Mutations at the interface of a nanobody with a UPF0102 protein

The target was DSM104443_00652, a UPF0102 protein from Betaproteobacteria, of which the sequence used may represent one domain. The site consisted of hydrophobic and basic residues on β-strands, together with neighbouring helices and loops. Nothing was tested in the laboratory, and all structures and binding effects were computed predictions.

Target sequence: MPRVATGRRTARQVDGVAAEDRAAQHLADHGLVILARNFRTRFGEVDLIARDEGTLVFVEVRRRLSSARWGGALESVGPLKQRRLVAAARIYLSRLPSEPPCRFDVVALEGEECIWVRDAFVIA

Starting nanobody (VHH) sequence: EVQLVESGGGLVQAGGSLRLFCAASGFTLSDYTVAWLRQAPGKRREWVALIEPNGYTHYADSVKDRFTISRDNAKNTVSLQMNSLKPEDTAIYFCARYDFYGRELWGQGTQVTVSS

This is the structural model for those sequences.
């Protein structure tokens, strides 16, 4: 079949873009400025990078469904994922002329609900 | 020399429309997140609309469905179409560009006055 298009985008990739867009809108509604998306390194990636006044915010976006609802969404960012997010953030910060205050947030999405956890964890 | 210059402000009756322009010189505006903010007398500056380098747009609740932010790369400008204007929209409107580090570059502002 000469018309078969192979793998232009997976369903998982499309779902991730939609969740990322909704997270970005939610943050913007709360006054954050979205600076960059999908900052990727060999050691990890950051879904959204935003500015909250003078603070640089590294955001993990999660599409989560859980019977434990809010607790389940937060628990899905385990130690390995946290380390990879921090590794990518440190590379981003190393490119700056001076290091601003920063923090890590999680935005979890379930249907129409959006849970934004500020200062979800700290850099070790 | 890098600059942002706002234009298009003025006096308009409630229900009317205005289009603001933010022109950049010395750099390519489309590489950066650009926002419109406004400051009414005696109030803090508040964000109005934002456009990302990839074209995604975001709006404050107070202006959703009435204002449209857009980018014209050929002219190196960002514009704000403001429809169904209300007296509450009276403010100095500022254009801001945010670099990859979140540092701001501001224009001098343009006055919008909406009379009832």
């Amino acid at each position: 079949m000469p018309r078969v298009a192979t793998g232009r985008r997976t369903a998982r990739q499309v779902d991730g873009v939609a969740a990322e867009d909704r997270a970005a809108q939610h943050l913007a509604d709360h006054g954050l400025v979205i600076l960059a998306r999908n900052f990727r390194t060999r050691f990890g990636e950051v879904d959204l990078i935003a500015r909250d006044e003078g603070t640089l915010v590294f955001v993990e976006v999660r599409r989560r469904l859980s019977s434990a609802r809010w607790g389940g969404a937060l628990e899905s960012v385990g130690p390995l994922k946290q380390r990879r997010l921090v590794a990518a953030a440190r590379i981003y910060l190393s490119r700056l002329p001076s290091e601003p205050p920063c923090r890590f947030d999680v935005v979890a999405l379930e249907g129409e609900e959006c849970i934004w956890v500020r200062d979800a964890f700290v850099i070790a | 020399e890098v600059q942002l210059v706002e234009s298009g402000g003025g006096l308009v009756q409630a229900g009317g429309s205005l289009r603001l322009f933010c022109a950049a010189s010395g750099f390519t505006l489309s590489d950066y997140t650009v926002a419109w903010l406004r400051q009414a007398p005696g109030k803090r500056r508040e964000w109005v609309a934002l456009i990302e380098p990839n074209g995604y747009t975001h709006y404050a609740d107070s202006v959703k469905d009435r204002f449209t932010i857009s980018r014209d790369n050929a002219k190196n400008t960002v514009s704000l179409q403001m429809n169904s204007l209300k007296p509450e929209d009276t403010a100095i409107y500022f254009c801001a560009r945010y670099d990859f580090y979140g540092r701001e570059l501001w224009g001098q502002g343009t006055q919008v006055t909406v009379s009832s």

Residues were numbered sequentially along each chain, without an antibody scheme. In the starting model, the binder's CDR2 loop lay against target residues from Asp21 to Arg37, while CDR3 reached target Val33, Arg51, Tyr92, Arg95 and Leu96. Each trial made one mutation in the working design, the best binder up to that point, and was compared with it. Mutations were carried forward only where stated.

Trial 1. Mutating tyrosine 101 to phenylalanine in CDR3 was predicted to be neutral. Both rings rested against target Arg95 and Leu96, suggesting that the hydroxyl added little in this setting. A new hydrogen bond from the backbone of binder Tyr59 to target Gln25 brought no evident advantage.

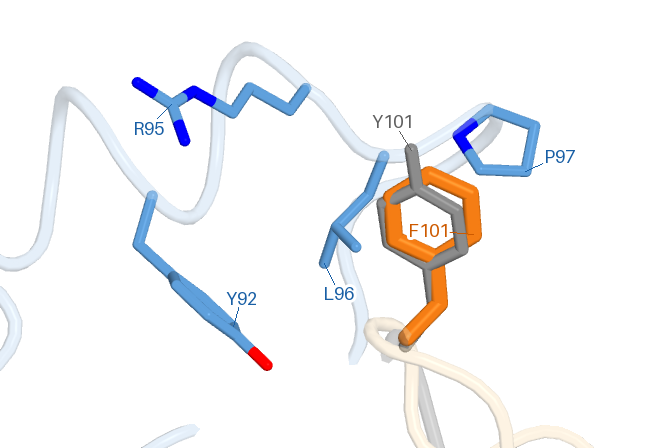
Tyrosine 101 (gray) to phenylalanine (orange), with target Tyr92, Arg95, Leu96 and Pro97 in blue. Each close-up shows one of several predicted models, with close polar atoms joined by dashes; only those that persist from model to model count as bonds in the text.

Trial 2. Glycine 102 to phenylalanine, also in CDR3, came out far behind in the prediction. The glycine backbone had formed a hydrogen bond with target Arg51, whereas the mutant could not be placed reliably on the target. The loop may have needed glycine's small size or conformational freedom to make that approach.

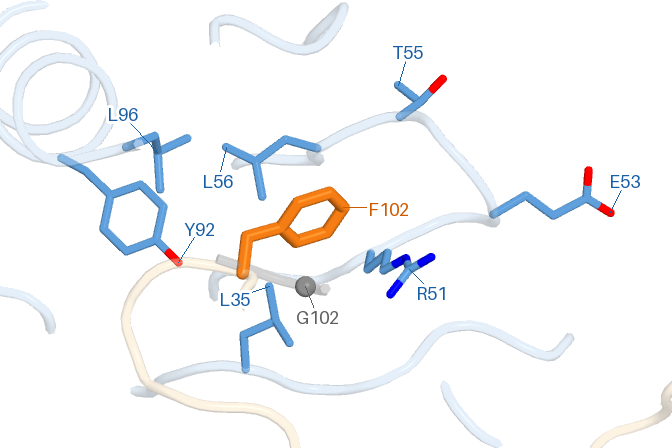
Glycine 102 to phenylalanine, with target residues including Leu35, Arg51, Leu56 and Tyr92.

Trial 3. Changing glutamate 104 to phenylalanine was predicted to be severely damaging. This CDR3 glutamate had lain against target Arg51 and formed a salt bridge with it. The mutant gave no dependable binding geometry, plausibly because an uncharged ring could not replace the charge pairing.

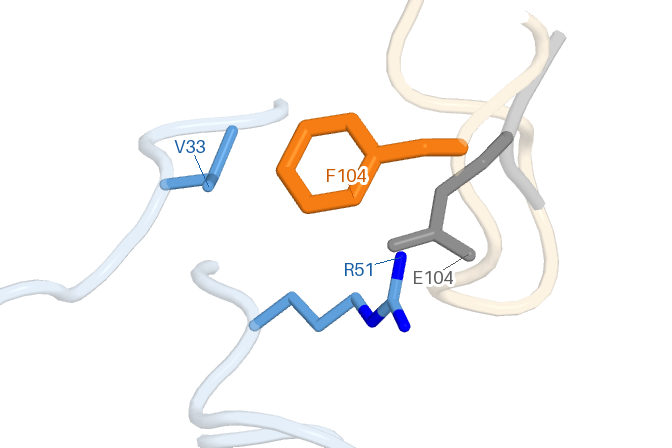
Glutamate 104 to phenylalanine, overlaid on the earlier design's pose, with target Val33 and Arg51.

Trial 4. Phenylalanine 100 to methionine in CDR3 was predicted to strengthen binding and entered the working design. The backbone hydrogen bond to target Tyr92 persisted, and methionine added contact with target Leu96, while binder Tyr98 came against target Arg51. A flexible hydrophobic chain probably fitted this surface better than a rigid ring.

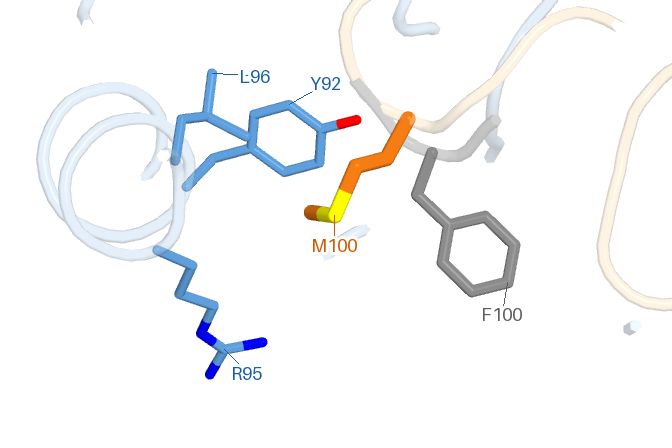
Phenylalanine 100 to methionine, with target Tyr92, Arg95 and Leu96.

Trial 5. At the same position, methionine 100 to arginine was expected to hurt greatly. Methionine had engaged target Tyr92 and Leu96, but with arginine the position of the binder became uncertain. A positive charge was probably ill suited to a hydrophobic patch bordered by target Arg95.

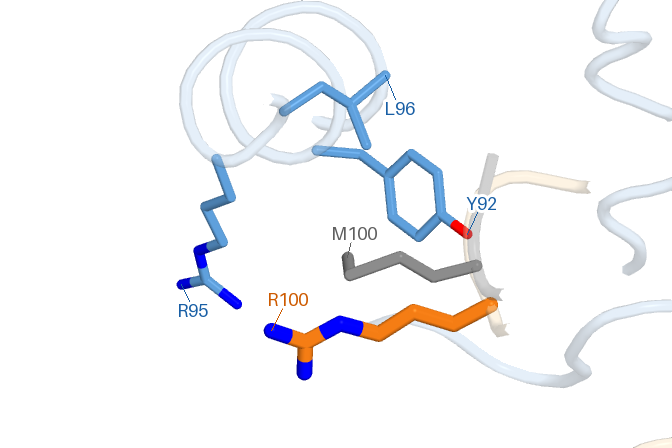
Methionine 100 to arginine, with target Tyr92, Arg95 and Leu96.

Trial 6. Tyrosine 101 to aspartate was predicted to be tolerated, without gain. In the current model tyrosine touched target Leu96 and Pro97, and aspartate kept only the Leu96 contact. The aromatic ring therefore appeared dispensable.

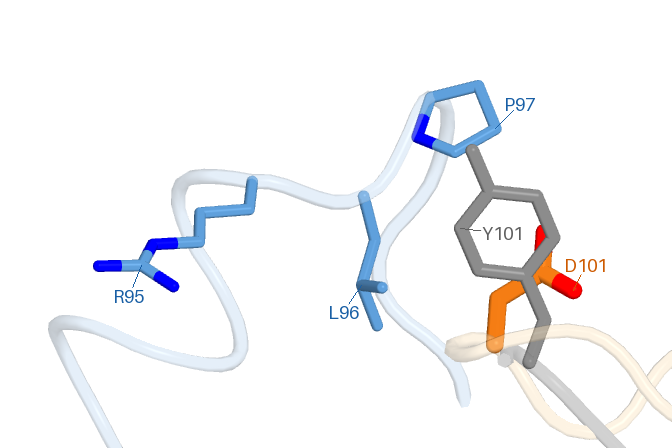
Tyrosine 101 to aspartate, with target Arg95, Leu96 and Pro97.

Trial 7. In CDR2, proline 53 to methionine came out ahead in the prediction and was retained. Both residues only grazed target Leu35, and binder Tyr56 lost its contact with target Arg37. These contacts did not explain the improvement.

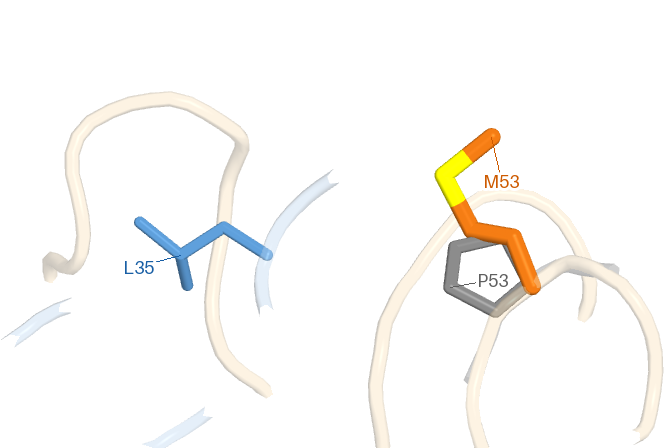
Proline 53 to methionine, with target Leu35.

Trial 8. Tyrosine 101 to phenylalanine, repeated with Met53 and Met100 in the binder, was predicted to weaken binding. Either ring lay against target Arg95 and Leu96, but in this working design tyrosine also formed a hydrogen bond to the Arg95 backbone. Phenylalanine, lacking the hydroxyl, lost that bond, which may account for the difference from trial 1.

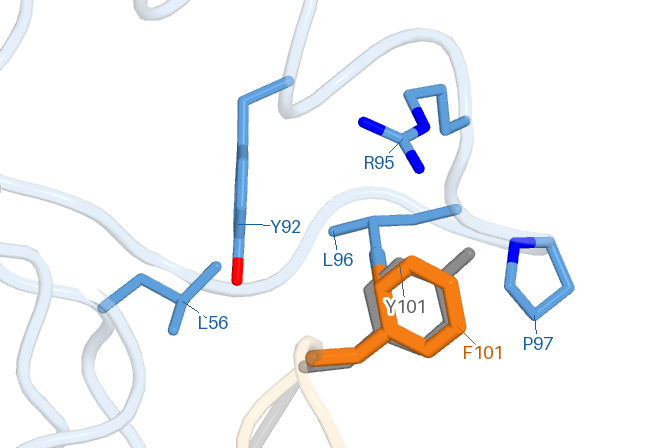
Tyrosine 101 to phenylalanine, with target Leu56, Tyr92, Arg95, Leu96 and Pro97.

Trial 9. Mutation of glutamate 104 to asparagine was predicted to be strongly deleterious. The acid that had paired with target Arg51 became a shorter, neutral amide, and no trustworthy model of the complex emerged. Together with trial 3, this suggested that the position needed glutamate's charge, its reach, or both.

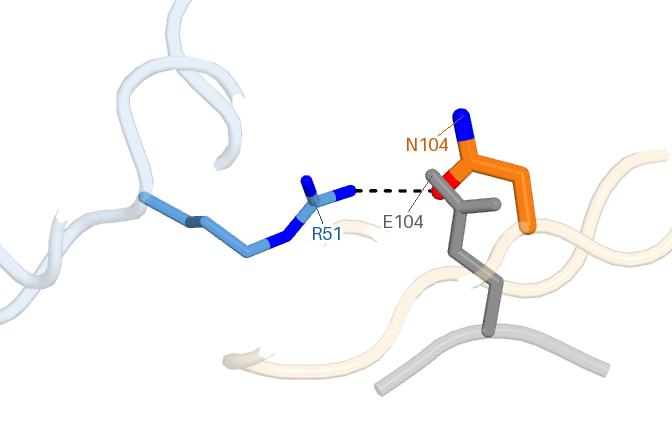
Glutamate 104 to asparagine, with target Arg51.

Trial 10. Histidine 58 to asparagine in CDR2 was predicted to weaken binding sharply. Histidine had sat against Ala24, Gln25 and Ala28 on a target helix and formed a hydrogen bond with Gln25, whereas the mutant's placement was unresolved. Asparagine can also form hydrogen bonds, but it probably lacked the reach and flat surface of the imidazole ring.

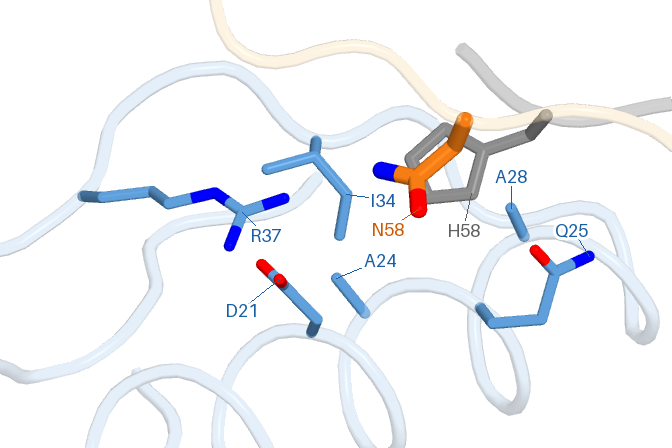
Histidine 58 to asparagine, with target residues including Asp21, Ala24, Gln25 and Ala28.

Trial 11. With tyrosine 98 changed to phenylalanine in CDR3, the design came out far behind in the prediction. The ring still met target Val33 and Arg51. Elsewhere, binder Glu104 lost its close packing against Arg51, and binder Tyr56 regained contact with target Arg37. The hydroxyl may have helped organize the residues around Arg51, although these modest shifts did not explain so large an effect.

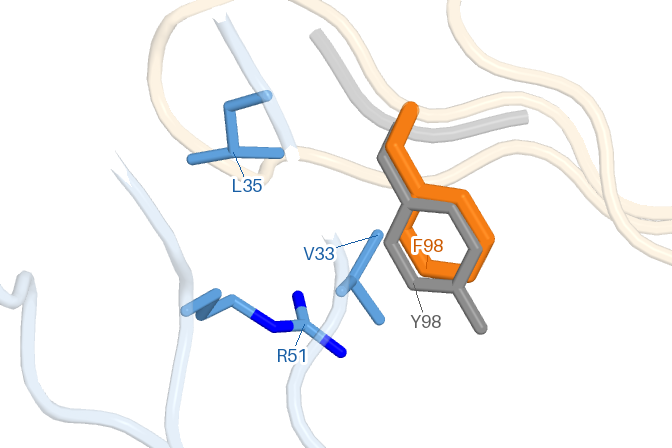
Tyrosine 98 to phenylalanine, with target Val33, Leu35 and Arg51.

Trial 12. Asparagine 54 to serine in CDR2 was expected to hurt. Asparagine had made only glancing contact with target Arg37, and the shorter serine made no consistent contact with the target. Because so little was lost directly, an effect on loop shape was also possible.

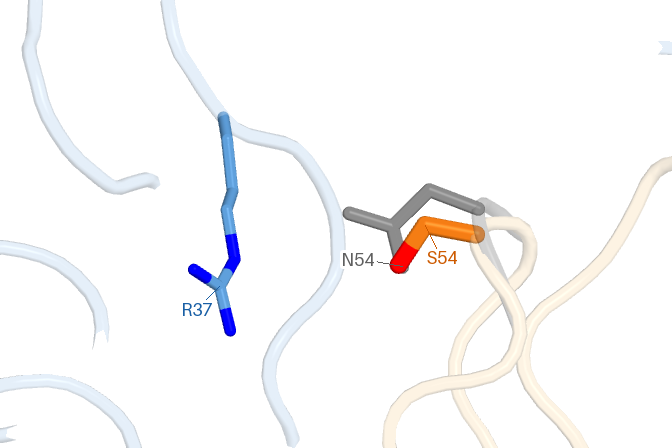
Asparagine 54 to serine, with target Arg37.

Trial 13. Changing leucine 50 to phenylalanine in CDR2 was predicted to be advantageous, and the mutation was kept. Leucine had reached only target Val33, whereas phenylalanine covered target Ala28, Val33 and Ile34. The larger ring apparently filled more of the hydrophobic surface between helix and strand.

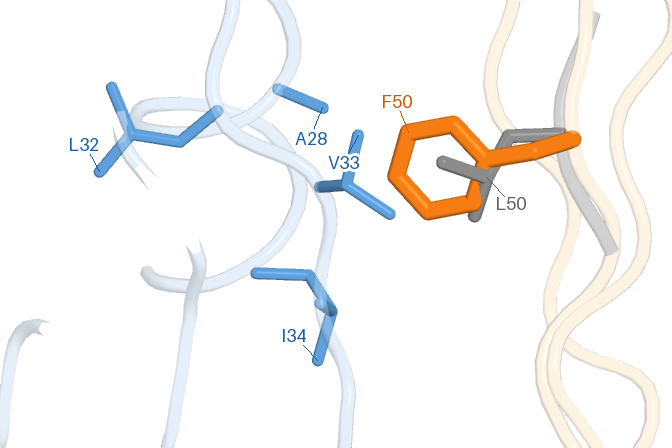
Leucine 50 to phenylalanine, with target Ala28, Leu32, Val33 and Ile34.

Trial 14. Tyrosine 101 to aspartate, revisited with Phe50 and Met53 in the binder, was predicted to be beneficial and was carried forward. Tyrosine had touched target Arg95 and Leu96, by now without the hydrogen bond of trial 8. Aspartate touched only Leu96, but binder Met100 gained contact with Arg95 and recovered a lapsed contact with Leu96. The smaller residue may have let its neighbour settle closer, and its charge may have suited nearby Arg95, although no salt bridge appeared. Given trial 6, any such benefit seemed to depend on the rest of the binder.

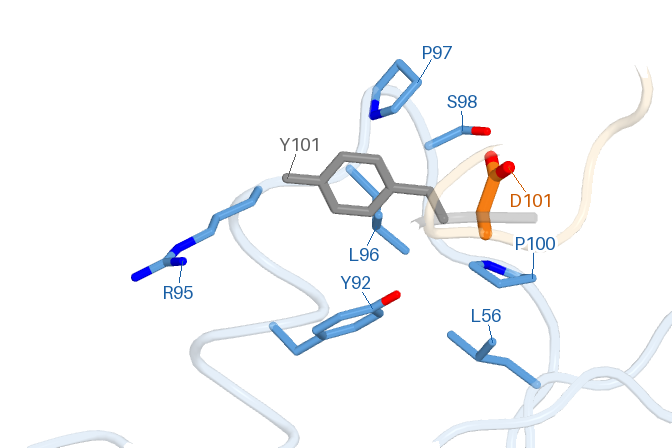
Tyrosine 101 to aspartate, with target residues including Tyr92, Arg95, Leu96 and Pro97.

Trial 15. Asparagine 54 to tyrosine came out behind in the prediction. The light touch on target Arg37 disappeared, and tyrosine found no lasting partner. Binder Met53 lost a contact it had acquired with target Ala36, while binder Trp47 and Tyr56 gained contacts with target Ala28 and Arg37, respectively. Since both a smaller and a larger replacement fared worse, asparagine may have supported the local loop conformation.

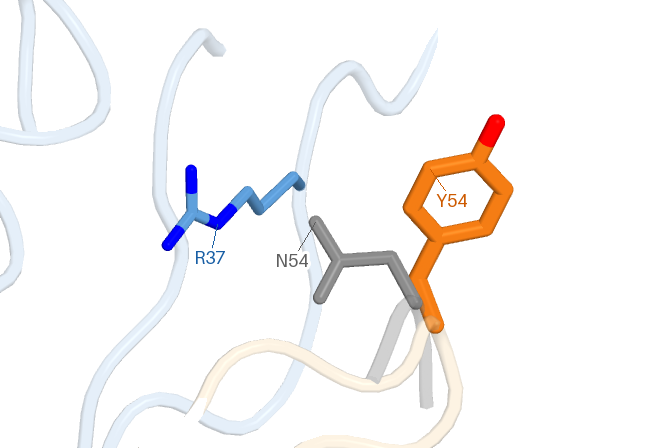
Asparagine 54 to tyrosine, with target Arg37.

Trial 16. In CDR3, arginine 103 to lysine was predicted to be neutral. Each side chain merely brushed target Ser98, consistent with a peripheral position that accepted either long, basic residue.

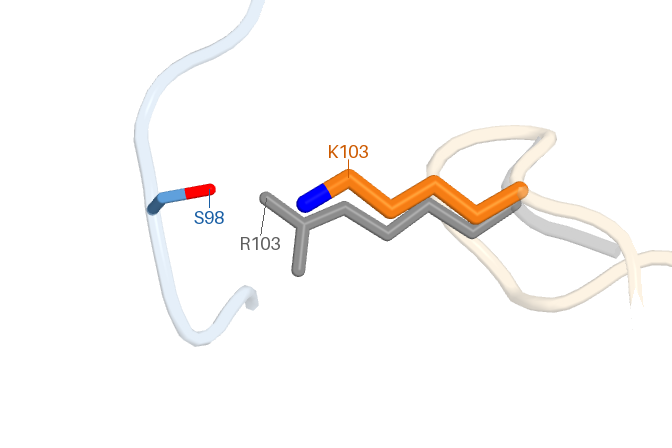
Arginine 103 to lysine, with target Ser98.

Trial 17. Reverting methionine 53 to proline came out about level in the prediction, so methionine stayed. Contact with target Ala36 gave way to a marginal approach to target Leu35. The advantage seen in trial 7 was thus no longer evident after the mutations at binder positions 50 and 101.

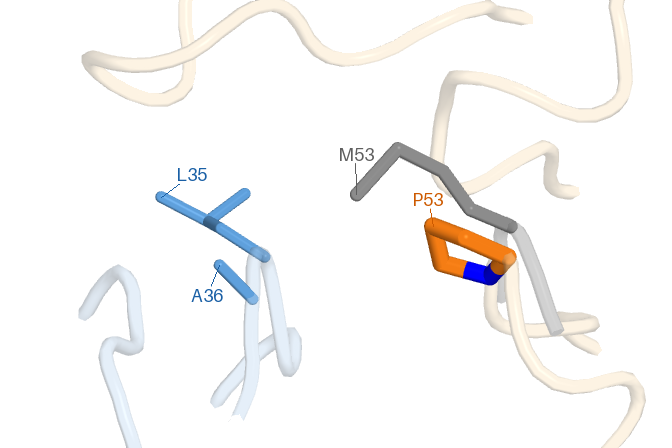
Methionine 53 to proline, with target Leu35 and Ala36.

The best design overall was that of trial 14, which combined leucine 50 to phenylalanine, proline 53 to methionine, phenylalanine 100 to methionine and tyrosine 101 to aspartate. It came out far ahead of the starting nanobody in the prediction, and its interface was modelled with confidence.

Final nanobody sequence: EVQLVESGGGLVQAGGSLRLFCAASGFTLSDYTVAWLRQAPGKRREWVAFIEMNGYTHYADSVKDRFTISRDNAKNTVSLQMNSLKPEDTAIYFCARYDMDGRELWGQGTQVTVSS

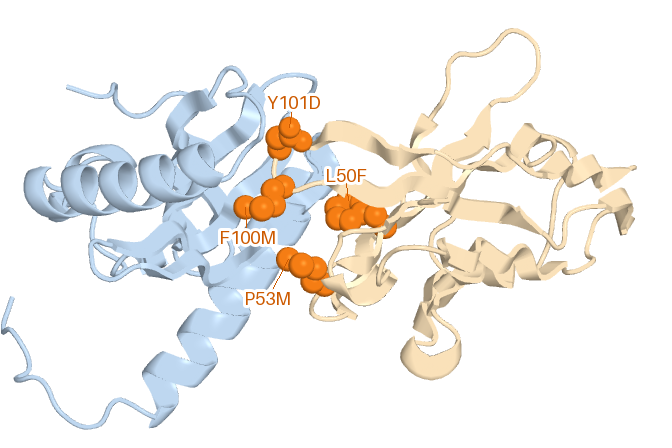
The whole final complex, with the target in pale blue, the binder in pale orange and the side chains that differ from the start as orange spheres.

Overall, the predictions favored a binder that covered two hydrophobic patches while preserving the polar contacts around them. Target Ala28, Val33 and Ile34 were better served by phenylalanine than by leucine at binder position 50. Target Tyr92, Arg95 and Leu96 favored a flexible, nonpolar methionine at position 100, with aspartate beside it at 101 in the later designs. Around target Arg51, the preferred binder residues were tyrosine at 98, glycine at 102 for its backbone hydrogen bond, and glutamate at 104 for its salt bridge. Histidine at 58 suited the helix bearing target Gln25. Binder Thr33 bonded to the backbone of target Ile34, Glu52 paired with target Arg37 and Tyr56 lay against target Asp21 in both the starting and final models, but these positions were not varied.

The predictions argued most strongly against arginine at binder position 100, a bulky residue at 102, loss of the acid at 104, loss of the hydroxyl at 98 and a small amide in place of His58. They also favored keeping Asn54 despite its sparse contact. Positions 53 and 103 were more permissive, and the preferred residues at 53 and 101 depended on which other mutations were present.